# Lecture Notes: Fitting a Two-Helix Binder to Ribosome Recycling Factor

A tyrosine sits in the middle of this site, on one of the target's long helices, offering a broad aromatic face for a binder to cover. The target is ribosome recycling factor from Candidatus Absconditabacteria, a protein that helps free ribosomes for another round of translation. The structures and binding effects below were all computed; none was measured in a laboratory.

Target: MDSDNMKKQMNKSIKHLENELASLQLGRASTSLVDGIDVFVSSWGMTQKINQLGNTTILDAQSIKIQPWDKSIVSDIEKAIYNSGLGLTPINQGDGIIINIPPLTQERRKELVKYVNKLGENTKISLRNIRHDTLKDIKTQYQQEEISENEKNLKEEEIDKTMKEFNQKVDEITKNKSDEIMKI

Starting binder: MPLSELSDAELREAFEEALDAMEELSASGGGDDDDDGDEAREEIRKIAISLLNALWFRGAAAEAQ

Modelled complex:
């Protein structure tokens, strides 16, 4: 294993963190907020997910519209949303349902920041595992006389420098996201 | 246990437990081909996000009172 492979794996961990942070619901409507809700359709005697029963769209930044394929099941969908325990209040419009998404409070922003920081710490754990595996390979190469003691020491120093750089990158990414959450 | 049966305190505790589970799964991280570990990590993240959203919506409803 070489320095380029370690950096490639560490960059994958950074990209995963960036993707997770990009997917966070920052007080805006998203179909993912309701897609997992199970609806008992009384006329069928069956349970189906909302996204199988109709079209879910974002009406605006603070509203989701659920348009069922069959308007006769609108009340079943309404009941399922109330019974989900998520705290969403559906507005029945006869042929569909509108859900208003509440604004973020300061307390919710702090919970989001806590989640962001946990993702950052988990990324740092992944980085430490990658470093451990790389150091293990270098130790094996030295024990098999594939590299000298001087080469081993230089590789270890490069790894420590790279690790410091990637930890700082994680701190920067999480801080920037946390500052964004607290400002919006 | 459905989210509707949890109190706000129980929701917060469940969220903290989900965060702790995320950390434990990250510490035990396998290689790139650990599909069972990847599935478990994704599932716990989905749970944590669901709890976070529930805390958001129920907290906002209480404040609107």
């Amino acid at each position: 294993m070489d320095s380029d492979n370690m950096k490639k794996q560490m960059n994958k961990s950074i990209k995963h963190l960036e993707n997770e942070l990009a997917s966070l619901q920052l007080g805006r409507a998203s179909t993912s907020l309701v897609d997992g809700i199970d609806v008992f359709v009384s006329s069928w005697g069956m349970t189906q997910k909302i996204n199988q029963l109709g079209n879910t769209t974002i009406l605006d930044a603070q509203s989701i519209k659920i348009q069922p394929w069959d308007k006769s099941i609108v009340s079943d969908i309404e009941k399922a949303i109330y019974n989900s325990g998520l705290g969403l209040t559906p507005i029945n419009q006869g042929d569909g349902i509108i859900i208003n998404i509440p604004p973020l409070t300061q307390e919710r922003r702090k919970e989001l920041v806590k989640y962001v920081n946990k993702l950052g710490e988990n990324t740092k754990i992944s980085l430490r595992n990658i470093r451990h595996d790389t150091l293990k390979d270098i130790k094996t190469q030295y024990q098999q006389e594939e590299i000298s003691e001087n080469e081993k020491n230089l590789k270890e120093e490069e790894i420590d420098k790279t690790m410091k750089e990637f930890n700082q990158k994680v701190d920067e990414i999480t801080k920037n996201k946390s500052d964004e959450i607290m400002k919006i | 246990m459905p989210l509707s049966e949890l109190s706000d305190a129980e929701l917060r505790e469940a969220f903290e437990e989900a965060l702790d589970a995320m950390e434990e799964l990250s510490a035990s991280g396998g290689g790139d081909d650990d599909d069972d570990g990847d599935e478990a990590r994704e599932e716990i993240r989905k749970i944590a996000i669901s709890l976070l959203n529930a805390l958001w919506f129920r907290g906002a409803a209480a404040e609107a009172q």

The tyrosine is the target's Y115. Around it lie charged neighbors (E107, R108, E111, K114, K118) and, on nearby loops, greasy or backbone-rich patches: L24 to G27, L86 to L88, and I101 to T105. In the starting model, binder helix 1 ran along the charged helix, with F15, L19 and M22 against Y115. Binder helix 2 covered Y115 with A48, I49 and L52, then reached the loops with W56 and F57.

## Helix 2 over Y115 and the loops

The first mutant was A54G/L55V. In the parent, binder A54 only grazed the target's L86, while L55 made a hydrogen bond from its own backbone to R108. With A54G/L55V, predicted binding weakened, and the parent stayed. The model placed the mutant too uncertainly for its contacts to be read. Both swaps trimmed side-chain bulk, which may have loosened the fit.

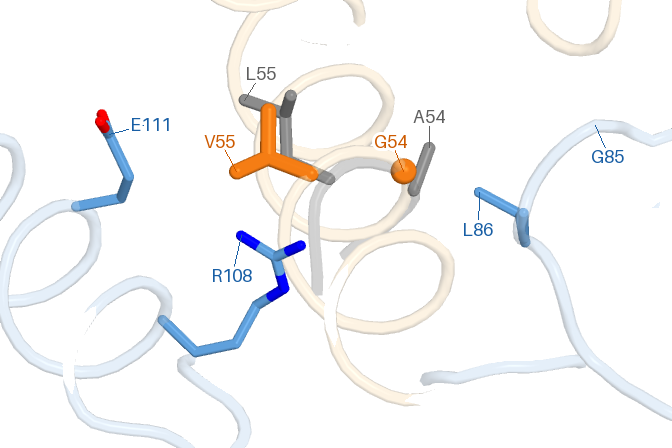
Close-up of A54G and L55V with the target's G85, L86, R108 and E111; the old side chains are gray, the new ones orange and the target's residues blue. The close-ups each come from a single predicted structure, whose polar contacts are dashed; the text counts only contacts that most of the models share.

Next came I49M/F57V. Binder I49 lay against the target's Y115, and F57 filled a pocket lined by L33, L86, G87, L88 and P102. Binding of the binder after I49M/F57V was predicted to be worse than that of the parent, which was kept. Again no dependable placement emerged. Valine is much smaller than phenylalanine and may have left that pocket underfilled.

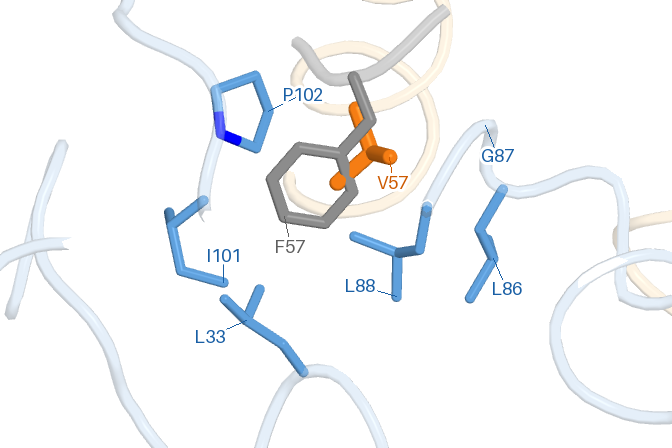
Close-up of F57V with the target's L33, L86, G87, L88, I101 and P102.

The A48F/R58H mutant changed a small residue resting on the target's Y115 and an arginine whose side chain hydrogen-bonded to the backbone of G85 while lying over L86 and G87. Against the parent, A48F/R58H likely lost on predicted binding, and neither swap was kept. The new contacts could not be trusted. One likely reason is size: phenylalanine is far bulkier than the alanine it replaced beside Y115.

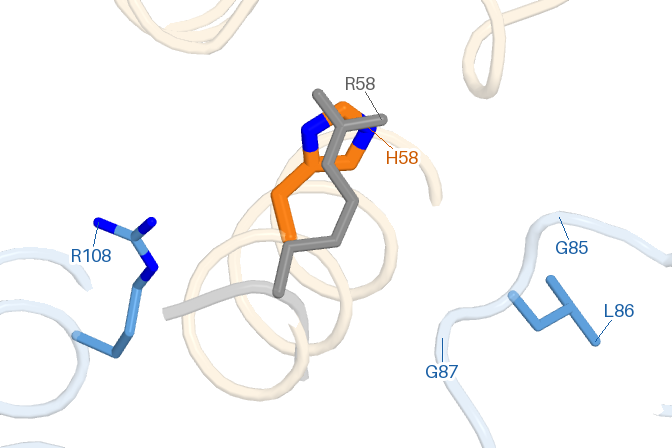
Close-up of R58H with the target's G85, L86, G87 and R108.

## Around K118 and R108

E23G/N53T came next. Binder E23 formed a salt bridge, a pairing of opposite charges, with the target's K118; N53 made only slight contact with Q25 and L33. The E23G/N53T variant looked, by prediction, like a better binder than the parent, and took its place. G23 now only brushed K118 and N122, and T53 brushed L26. Elsewhere, binder M22 gained packing on K118, S26 a hydrogen bond to N122, and L52 packing on L26, although R12 lost its salt bridge with E111. Those gains may have outweighed the lost charge pairs.

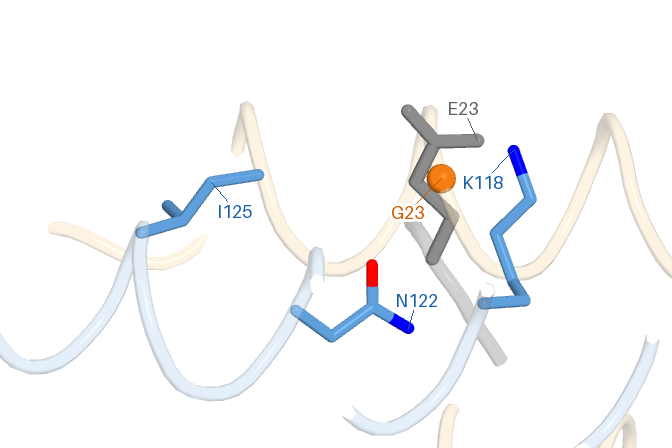
Close-up of E23G with the target's K118, N122 and I125.

In the new parent, binder R12 sat near the target's R108, positive beside positive, and F57 packed on L33, L88 and P102. The mutant was R12E/F57L. With R12E/F57L, predicted binding improved, and both swaps were carried forward. E12 made a salt bridge with R108, though it also lay near the like-charged E107 and E111. L57 packed on L86, L88 and P102. Replacing a repulsion at R108 with an attraction probably helped, but the trial cannot separate that from the leucine's effect.

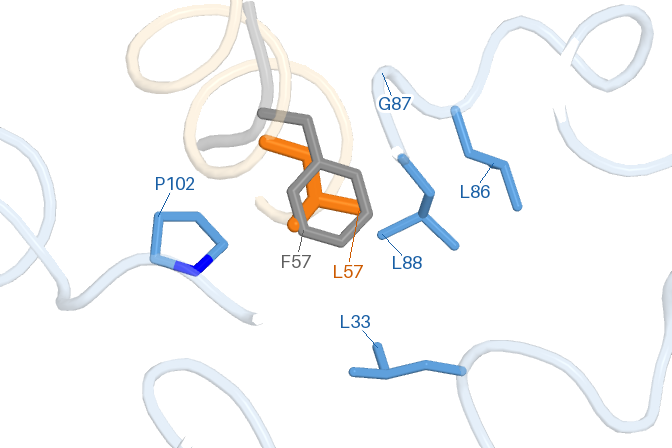
Close-up of F57L with the target's L33, L86, G87, L88 and P102.

## From K114 to I125

The next mutant, E16L/S26M, touched two polar positions on helix 1. Binder E16 held a salt bridge with the target's K114, and S26 packed on N122 and hydrogen-bonded to it. Binding of the binder after E16L/S26M was predicted to be on par with that of the parent, which stayed. L16 merely skimmed K114, while M26 spread over N122, I125 and S126. New greasy contact may have paid for the lost polar ones.

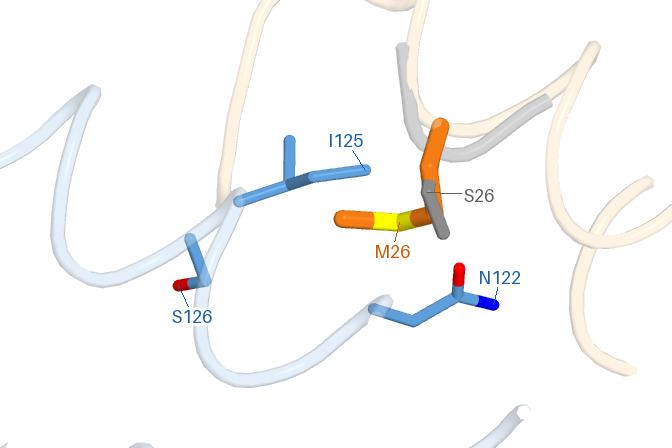
Close-up of S26M with the target's N122, I125 and S126.

A48S/L52I returned to helix 2. Binder A48 packed on the target's Y115, and L52 on L26, E111 and L112. Against the parent, A48S/L52I likely lost on predicted binding, so the parent remained. S48 still met Y115, but I52 no longer reached L112, and the neighboring I49 lost its contact with L26. Isoleucine matches leucine in size but not in shape, which may account for the missing contact.

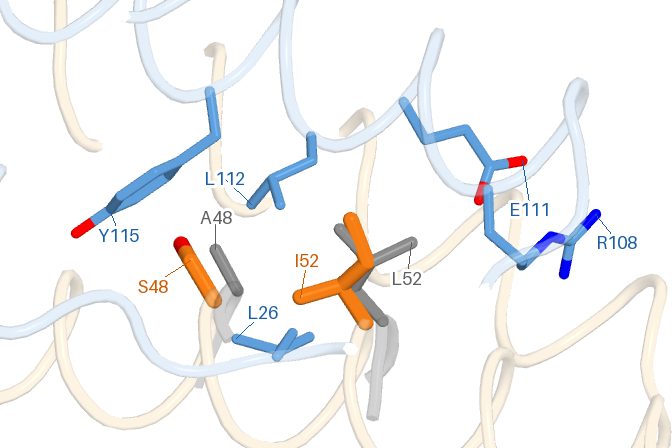
Close-up of A48S and L52I with the target's L26, R108, E111, L112 and Y115.

In E16K/A27E, the first swap reversed the charge that paired with the target's K114; the second enlarged an alanine that just grazed I125. The E16K/A27E variant looked, by prediction, like neither a better nor a worse binder than the parent, which was retained. K16 had no lasting contact, as might be expected of a lysine near another lysine. E27 packed on I125, perhaps making up the difference.

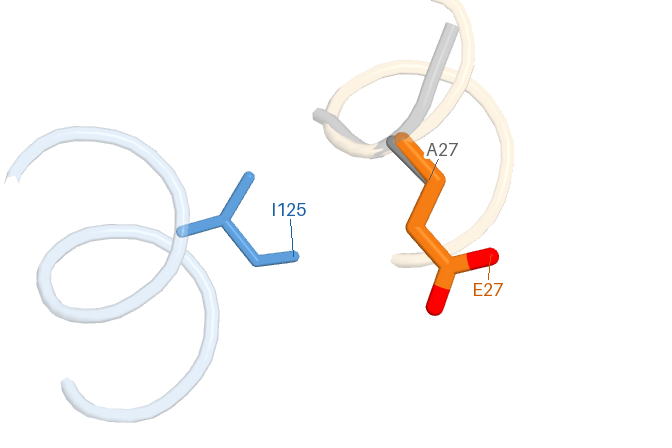
Close-up of A27E with the target's I125.

## The end of helix 1 and the binder's loop

M22Q/D32N followed. Binder M22 packed on the target's Y115, K118 and L119, and its backbone hydrogen-bonded to N122. D32, in the loop between the helices, lightly touched Q9 and I130. With M22Q/D32N, predicted binding weakened sharply, and the parent stood. The model could not settle the mutant on the site. Glutamine is more polar than methionine, a likely handicap in a spot that includes Y115 and L119.

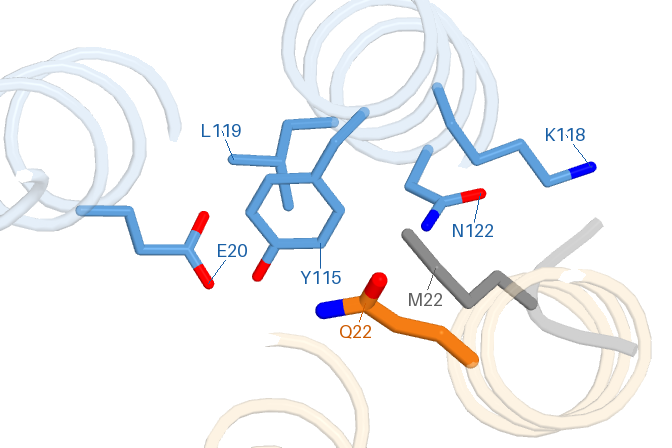
Close-up of M22Q with the target's E20, Y115, K118, L119 and N122.

D8I/G30A changed two binder residues, one near the start of helix 1 and one in the loop, that had no lasting contact with the target. Binding of the binder after D8I/G30A was predicted to be better than that of the parent, and the mutant replaced it. I8 now came close to R108, and A30 to N129, both only lightly. Such faint contacts do not explain the gain.

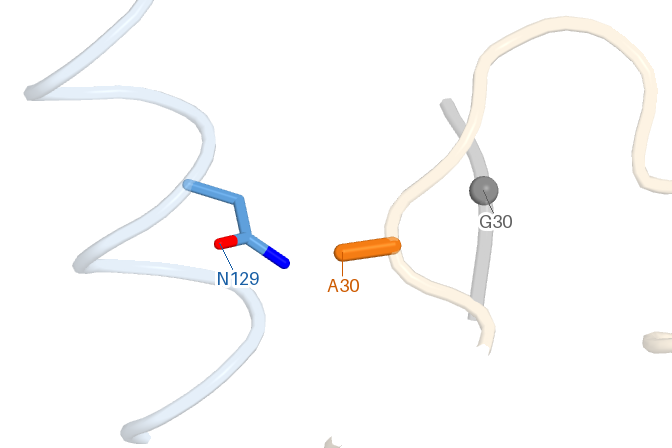
Close-up of G30A with the target's N129.

## Helix 1 beside E111

E12H/F15I altered two neighbors on helix 1. Binder E12 held its salt bridge with the target's R108, near E107 and E111, while F15 packed on E111. Against the parent, E12H/F15I likely lost on predicted binding, and by a wide margin; the parent was kept. The binder shifted on the site. H12 packed on and hydrogen-bonded to E111 and Y115, I15 moved onto Y115, and M22 lost its contacts with Y115 and K118. Histidine lacks glutamate's full negative charge, so losing the pairing with R108 may have hurt.

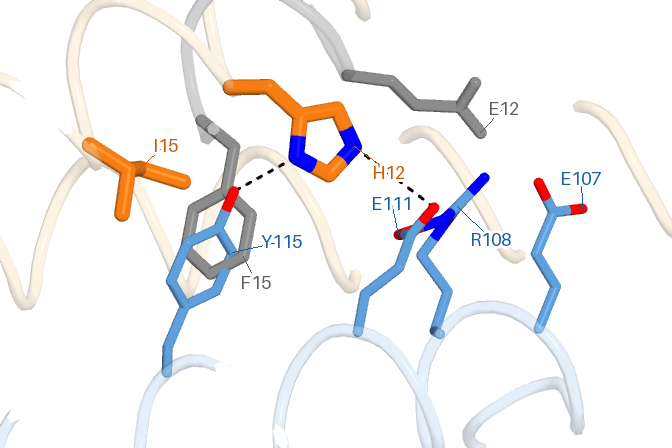
Close-up of E12H and F15I with the target's E107, R108, E111 and Y115.

F15H tested that phenylalanine position alone, again starting from F15 packed on the target's E111. The F15H variant looked, by prediction, like a worse binder than the parent, which held its place. H15 still packed on E111, but M22's backbone lost its hydrogen bond to N122, and L52 traded L26 for Y115. Histidine is smaller and more polar than phenylalanine, which probably made it a poorer filler here.

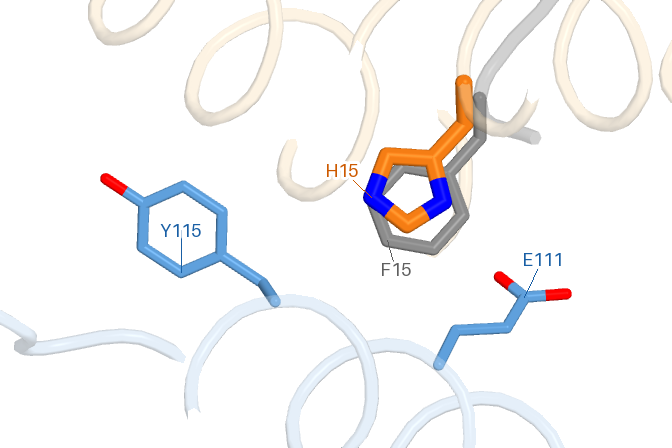
Close-up of F15H with the target's E111 and Y115.

## Helix 2 from L24 to P102

I49M/L57W paired two greasy-for-greasy swaps. Binder I49 packed on the target's L24, L26 and Y115; L57 packed on L86, L88 and P102. With I49M/L57W, predicted binding weakened sharply, and the parent stayed. M49 kept all its contacts, and W57 even added L33 and I101, while S4 lost its packing on G85. More contact did not mean a better predicted fit; tryptophan may simply be too large for this place.

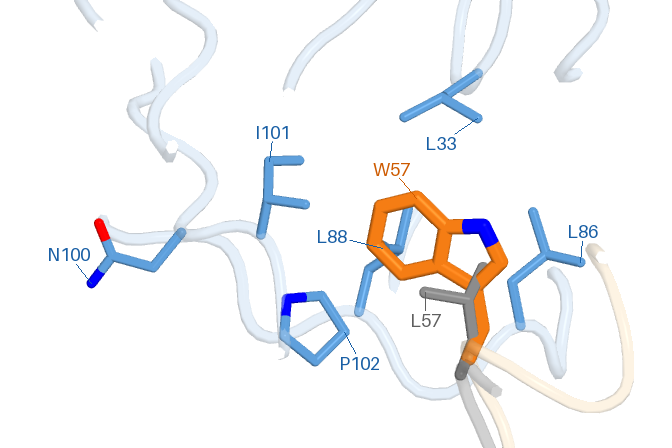
Close-up of L57W with the target's L33, L86, L88, N100, I101 and P102.

I49Y/E63S began from the same I49 contacts, with E63 lightly touching the target's T105. Binding of the binder after I49Y/E63S was predicted to be worse than that of the parent, so neither swap was adopted. Y49 kept the old contacts and its side chain added a hydrogen bond to the backbone of Q25, while S63 touched nothing steadily. Tyrosine's extra bulk may have cost more than its new bond returned.

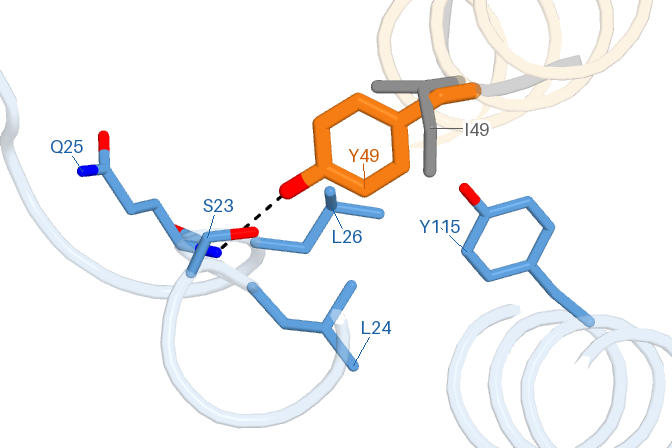
Close-up of I49Y with the target's S23, L24, Q25, L26 and Y115.

S26E/W56Y changed a serine packed on the target's N122 and the binder's tryptophan. W56 packed on L26, G27, L33, I101, P102 and L104, and its side chain hydrogen-bonded to the backbone of P102. Against the parent, S26E/W56Y likely lost on predicted binding, again heavily, and the parent remained. Y56 kept every one of those contacts, and E26 added I125, but I49 lost L26 and L57 lost P102. Tyrosine's smaller aromatic surface may cover the loops less well.

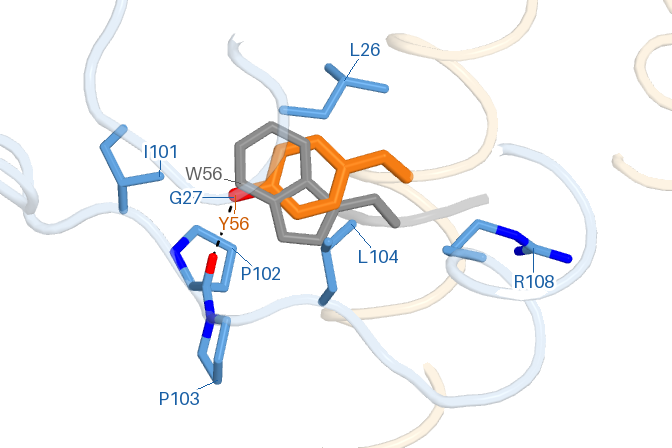
Close-up of W56Y with the target's L26, G27, I101, P102, P103, L104 and R108.

## The end of helix 2, near T105 and R108

G59D was a single swap at a binder glycine with no steady contact. The G59D variant looked, by prediction, like a better binder than the parent, and replaced it. D59 formed a salt bridge with the target's R108 and a hydrogen bond to T105, although L57 lost its packing on L88 and P102. The negative charge facing R108 is the likely reason for the gain.

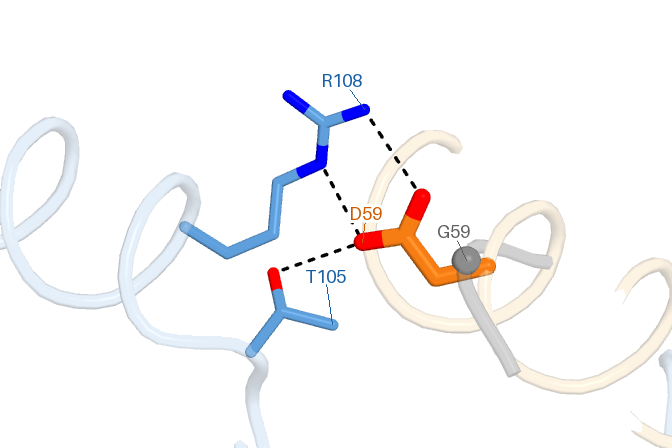
Close-up of G59D with the target's T105 and R108.

## The finished design

The overall best was this G59D mutant, which also carried D8I, R12E, E23G, G30A, N53T and F57L. It was predicted to bind far better than the starting binder.

Final binder: MPLSELSIAELEEAFEEALDAMGELSASGAGDDDDDGDEAREEIRKIAISLLTALWLRDAAAEAQ

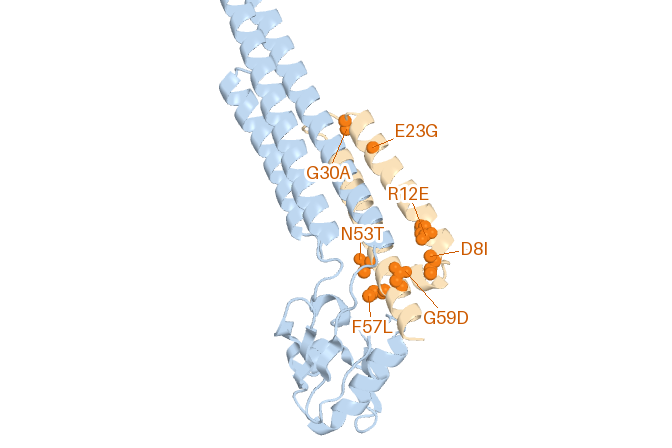
The whole final complex, with the target in pale blue, the binder in pale orange and the side chains that differ from the start as orange spheres.

## What this target wants from a binder

The predictions favor a greasy center with well-placed charge around it. On helix 1, position 15 favors phenylalanine over histidine, a result that rests on a single swap. M22, spread over the target's Y115, K118 and L119, also looks worth keeping, though its replacement was tried only alongside a loop change.

On helix 2, keep W56 over the loops around P102 and I49 between L24, L26 and Y115. A small alanine at 48 and a leucine at 52 look best so far. Position 57 seems to want a mid-sized greasy residue: leucine came with a gain, valine and tryptophan with losses. All these swaps were tested in pairs, so the lessons are tentative.

The target's R108 favors negative partners. D59 showed this on its own; E12 fits the same pattern but arrived together with F57L. By contrast, the salt bridges to K114 and K118 appear expendable, since mutants lacking them held level or improved, always with a second swap present.

Avoid positive charge beside R108, polar swaps at the greasy positions 15 and 22, and oversized side chains at 48, 49 and 57. Above all, do not judge a mutant by its contacts alone: W57 and Y49 both gained some, yet the mutants carrying them were predicted to bind worse.